The starting design was a 93-residue minibinder of three helices, set against a DUF7710 domain-containing protein from Acinetobacter. All structures and outcomes described here were computed, and none was measured in an experiment.

Target sequence: MNSHNSIFIFKAENAALTSAVFSSFESMCDWIQKYYLSGMVIEYPLDVSSYDWAVENGYFARKSPIDSAPIFIASFVSAYQKQWHFKHGEILEEITEENQQ

Starting binder sequence: SKEQRRLRRRIKRAMENLQSALDQQEERLAAIRAGEGGDEEVEAEIEEAVEAVTEEEGEEFSPETAIIIVFARIILHNIAEVVKLYVRLIALQ

A model of the two together, with the target as the first chain:
Amino acid sequence: MNSHNSIFIFKAENAALTSAVFSSFESMCDWIQKYYLSGMVIEYPLDVSSYDWAVENGYFARKSPIDSAPIFIASFVSAYQKQWHFKHGEILEEITEENQQ
Amino acid sequence: SKEQRRLRRRIKRAMENLQSALDQQEERLAAIRAGEGGDEEVEAEIEEAVEAVTEEEGEEFSPETAIIIVFARIILHNIAEVVKLYVRLIALQ
């Protein structure tokens, strides 16, 4: 997300909705660790949609009118957006394989 | 490796997004087939789908066909996102 400031959104394990937004990954991690939370964090660019961000950065190319349909835009996410999983305050991707079992 | 584990979890999430798109397509189609047109936002969504498909194809399609086509594009996009992540995972192995 280098062309825009990043924000981080937290969605608890098995929750339907997000419950926290932080402007730094470190602050999000501290908050998750403090309360031993489990869930996922996804990085979004600030003040630009995932769709527009992907188009701007060449991660997605519009090829037809359907690629601009409102439902397509509203539901758009990109594989280039970073995400992390946490379990009981710890980031799973940083834990060794023997500790993740 | 940490990157491999990160990619595997991202692939799992991308597969869930794909499943959500499939479920949403089924929901819209079921509503159209049952003749349910009471939700203003659902009706607007259908109208916008018809407009987009009409512009692309140069002719007007039924609401059901338009929804099938628009969601097929959404589904294909989500498949492509899964494939991009899988290719990155294979490259790390």

The binder's first helix lay across target strand residues M40, Q83 and H85 and reached a loop carrying L92, E93 and E94. Its second helix met the largely helical target stretch from S64 to I71. The third ran from that stretch past the target's F60, F72 and F76 to the loop around A79.

## Round 1: R13V

R13V improved predicted affinity for the target. In the first helix, R13 had packed against the target's M40 and Q83, but with its positive charge near the target's K11. Valine kept the packing and shed the charge, so relief of repulsion was the likely benefit. This variant became the incumbent.

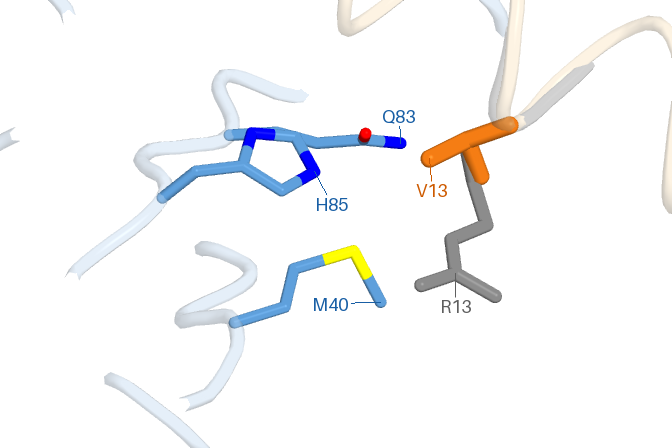
R13V beside target M40, Q83 and H85, with the old side chain gray, the new one orange and the target's residues blue. Dashes in these pictures mark polar contacts in a single prediction; the description keeps to bonds found in a majority of the models.

## Round 2: K2E and A52L

In the K2E and A52L variant, modelled recognition of the target was poorer. Near the binder's N-terminus, K2 had formed a salt bridge with target E94, whereas glutamate put a like charge beside target E93. In the second helix, the larger L52 rested on target P65 and A69 instead of I66. Repulsion was a plausible cause, but the mutations were not separated, and neither was kept.

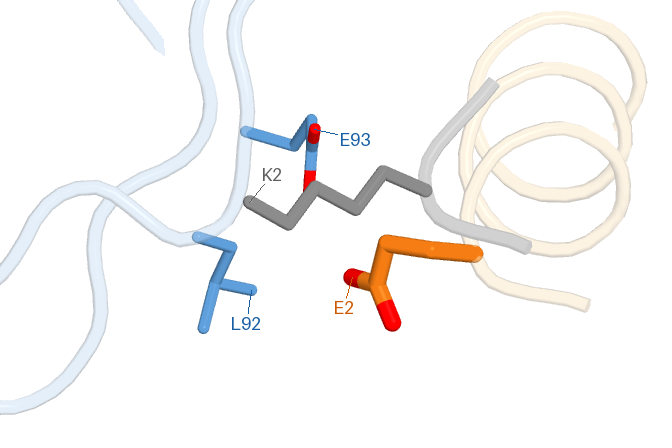
K2E near target L92 and E93, with the old binder superposed on the new pose.

## Round 3: R10K

For the R10K variant, computed affinity held about steady. Both side chains at this first-helix position packed on target Q83, and the backbone hydrogen bond moved from target Q81 to A79. Either long, basic donor apparently served, and the incumbent stayed.

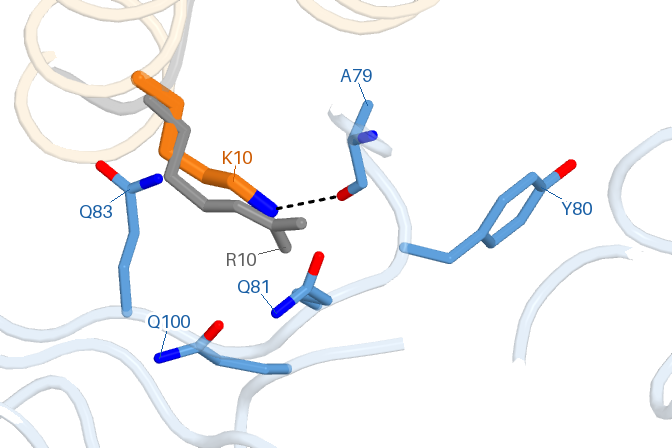
R10K among target A79, Y80, Q81 and Q83.

## Round 4: R5Y

For R5Y, predicted binding was lower. R5, early in the first helix, had only grazed the target, while tyrosine settled against target L92, E93 and I95. However, the binder's K2 lost target E94, R9 lost L92, and R10 lost its bond to Q81. The ring may have gained its contacts at its neighbours' expense, and it was dropped.

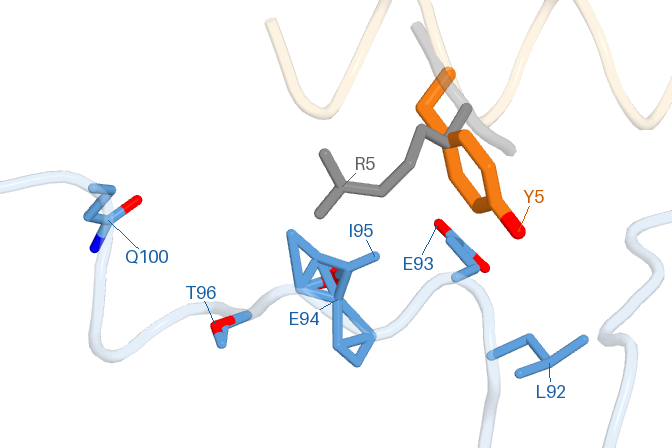
R5Y beside the target segment from L92 to T96.

## Round 5: H77Q

H77Q worsened modelled affinity and was discarded. In the third helix, H77 had sat against the target's F60, F72 and F76 while hydrogen-bonding to the backbone of V77. Glutamine still touched the phenylalanines but lost the bond. A flat, polar ring probably suited both the aromatic surroundings and the bonding geometry better than a flexible amide.

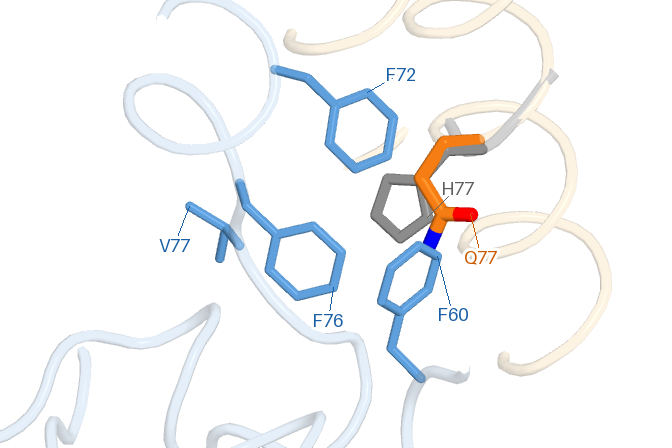
H77Q with target F60, F72, F76 and V77.

## Round 6: E56W

In the E56W variant, predicted recognition was essentially intact. Tryptophan at this second-helix position covered target S64, P65 and I66, as glutamate had, but gave up the hydrogen bond to S64. The extra bulk brought no net advantage, so the incumbent stood.

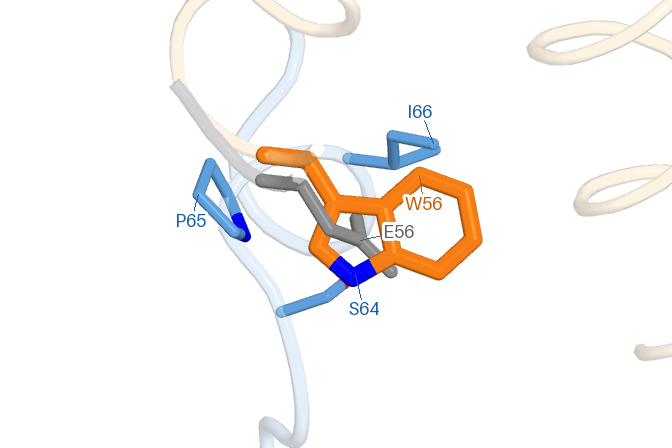
E56W against target S64, P65 and I66.

## Round 7: R9K

For the R9K variant, computed affinity declined. R9 had packed from the first helix against target H85, L92 and E93. Lysine could not be placed with confidence, leaving its contacts uncertain. Since the charge was unchanged, arginine's broad, flat end may have mattered, and arginine was retained.

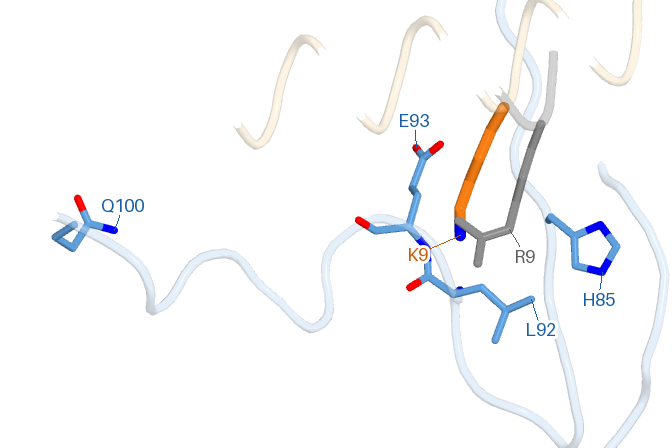
R9K near target H85, L92 and E93.

## Round 8: I74L

For I74L, predicted binding was much higher. In the third helix, I74 had touched target I71 and F72, whereas leucine reached F72, S75 and F76. Leucine branches farther from the backbone, which probably let it fit this aromatic patch better. In the first helix, R10 and V13 also gained packing on target A79, and R10 bonded to the backbone of Y80. The variant became the incumbent.

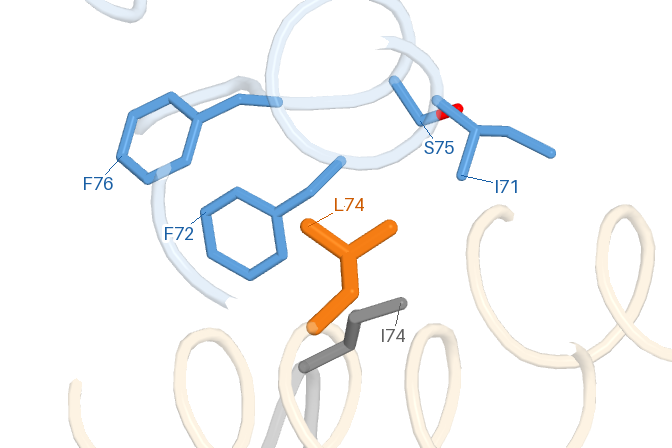
I74L among target I71, F72, S75 and F76.

## Round 9: E81M

E81M sharply worsened modelled affinity. From the third helix, E81 had hydrogen-bonded to target S78 and the backbone of A79, and packed on S78 and Y80. Methionine kept only the Y80 contact, and the binder's R10 also lost its hold on A79. This loop seemed to need a polar partner that a hydrophobic chain could not replace, so glutamate stayed.

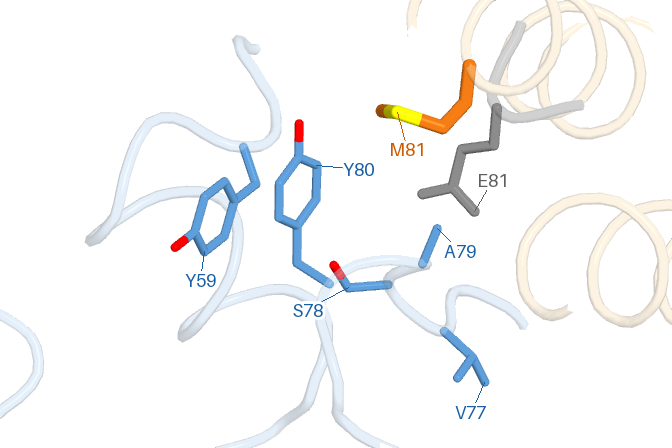
E81M beside target Y59 and the loop from V77 to Y80.

## Round 10: E47Q

In the E47Q variant, predicted recognition was about unchanged. Neither side chain at this second-helix position made lasting contact with the target, which probably explained why removing the charge mattered little. The mutation was not adopted.

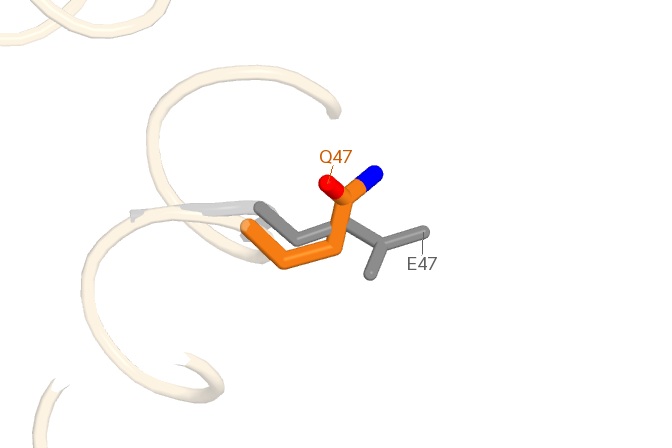
E47Q, with no target residue near enough to be drawn.

## Round 11: R73E

For the R73E variant, computed affinity fell. R73, in the third helix, had formed a salt bridge with target D67 and a hydrogen bond with S64. Glutamate preserved the packing on target I66 and F72 but lost both polar links and set a like charge beside D67. The binder's E56 lost its hydrogen bonds too. Charge complementarity appeared to matter here, and arginine was kept.

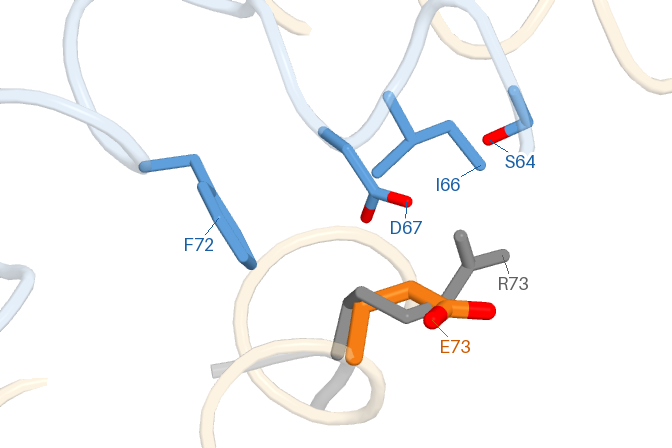
R73E with target S64, I66, D67 and F72.

## Round 12: K2F and F71R

For K2F together with F71R, predicted binding was much lower. Binder position 2 only brushed the target before and after. In the third helix, R71 still packed on target I71, though a charged group is a less natural partner for isoleucine. The binder's R10 and V13 also lost contact with target A79. The decline could not be assigned to either mutation, and both were rejected.

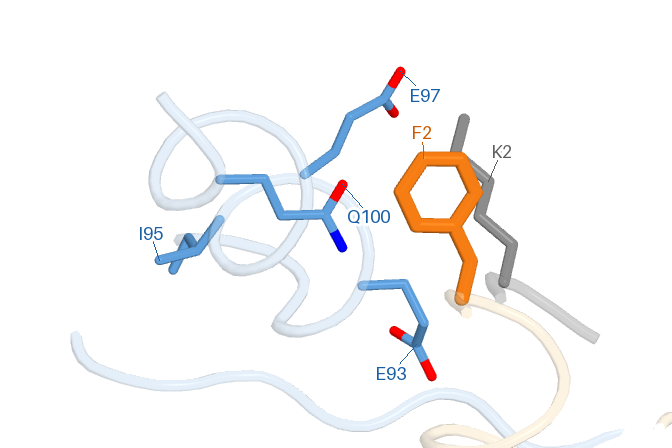
K2F near target E93, I95, E97 and Q100.

## Round 13: K84L

K84L worsened modelled affinity and was set aside. Lysine and leucine at this third-helix position both made only glancing contact with target Y80, so local contacts did not explain the result. Farther away, the binder's R10 lost its links to target A79 and Y80, and V13 lost M40.

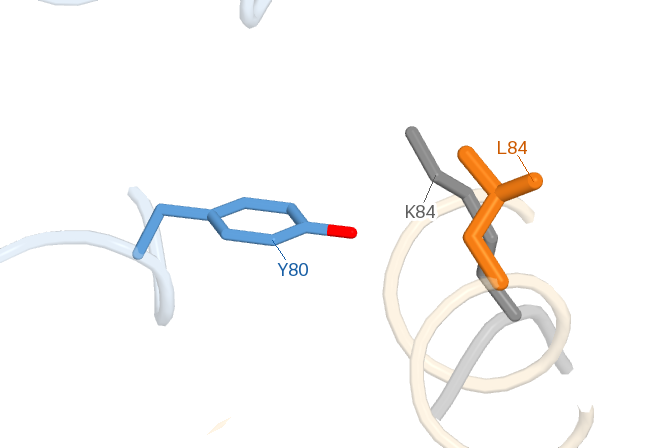
K84L beside target Y80.

## Round 14: E56A and R88E

In the E56A and R88E variant, predicted recognition was better. Alanine kept the packing on target P65 and I66 while giving up glutamate's hydrogen bonds to S64 and I66. Late in the third helix, R88 had lacked a stable contact, but E88 packed against target Y80 and hydrogen-bonded to it. The binder's K84 now packed there too. The new bond was a plausible contributor, although neither mutation was tested alone. Both passed into the new incumbent.

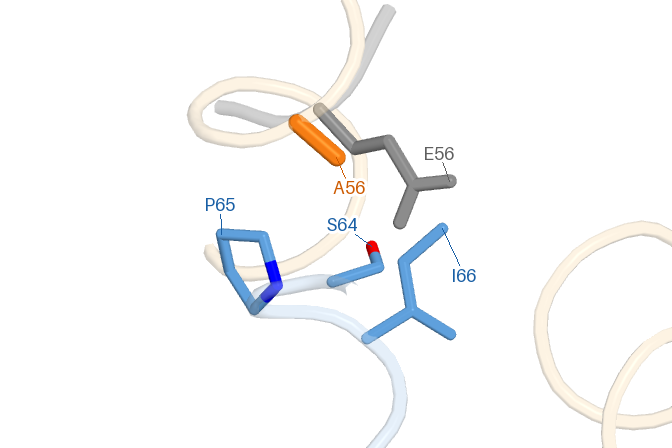
E56A against target S64, P65 and I66.

## Round 15: R6K

For the R6K variant, computed affinity stayed about level. R6 had packed from the first helix on target E93, while lysine found no lasting partner. That contact appeared dispensable, or was offset by the binder's R10 regaining its bond to target Q81. The incumbent remained.

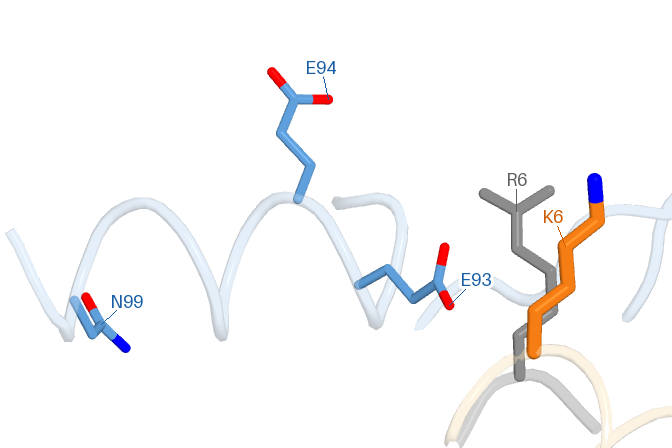
R6K near target E93, E94 and N99.

## Round 16: R9F and R28Y

For R9F with R28Y, both in the first helix, predicted binding was about steady. F9 kept the packing on target H85, L92 and E93, without arginine's backbone bond to L92 or salt bridge to E93. Y28 touched target I71, as R28 had. Alongside R9K, this suggested that a flat surface mattered more than charge at position 9, though R28Y could have masked a loss. Neither mutation was carried forward.

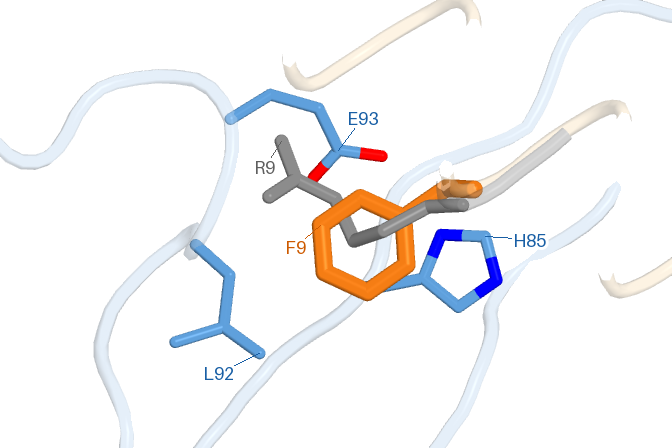
R9F against target H85, L92 and E93.

## Round 17: F71H

F71H roughly maintained modelled affinity. Histidine only skimmed target I71, where phenylalanine had packed, and the binder's L74 lost contact with target F76. Close packing from position 71 therefore seemed inessential, which left the decline in round 12 unresolved. The incumbent was unchanged.

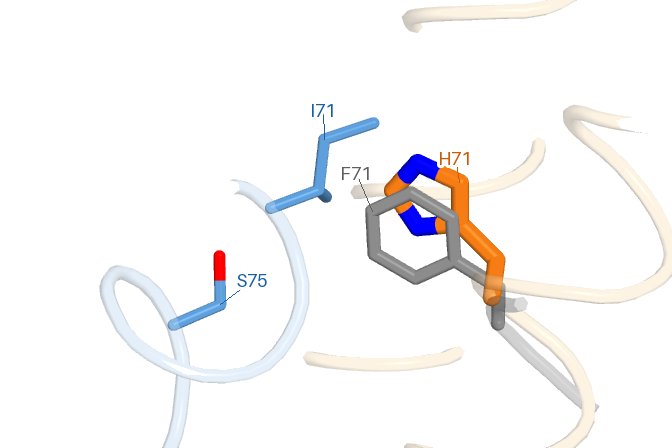
F71H near target I71 and S75.

## The final design

The best design was the round 14 variant, carrying R13V, E56A, I74L and R88E. It was predicted to bind far better than the starting design, and its interface was modelled with confidence.

Final binder sequence: SKEQRRLRRRIKVAMENLQSALDQQEERLAAIRAGEGGDEEVEAEIEEAVEAVTEAEGEEFSPETAIIIVFARLILHNIAEVVKLYVELIALQ

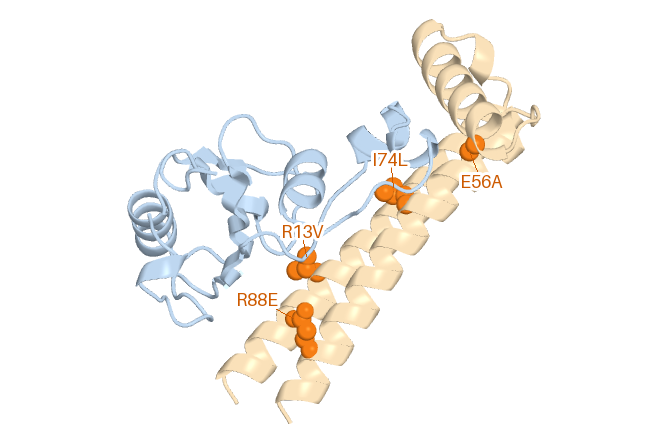
The final complex, with the target pale blue, the binder pale orange and the side chains that differ from the start as orange spheres.

For this target, the predictions favored an interface carried chiefly by the binder's third helix. They called for leucine at 74 and histidine at 77 against the target's phenylalanine patch, arginine at 73 opposite target D67, and glutamate at 81 bonding to target S78 and A79. Lysine was preferred to leucine at 84, and glutamate at 88 beside target Y80 was favored in combination with alanine at 56.

In the first helix, they favored a broad, flat side chain at 9, a basic hydrogen-bond donor at 10, and a small, uncharged residue such as valine at 13. Positions 6, 47, 56 and 71 tolerated some substitution. The predictions argued against like charges near target K11 or D67, and possibly E93, as well as tyrosine at 5, lysine at 9, and side chains that gave up the hydrogen bonds at 77 or 81.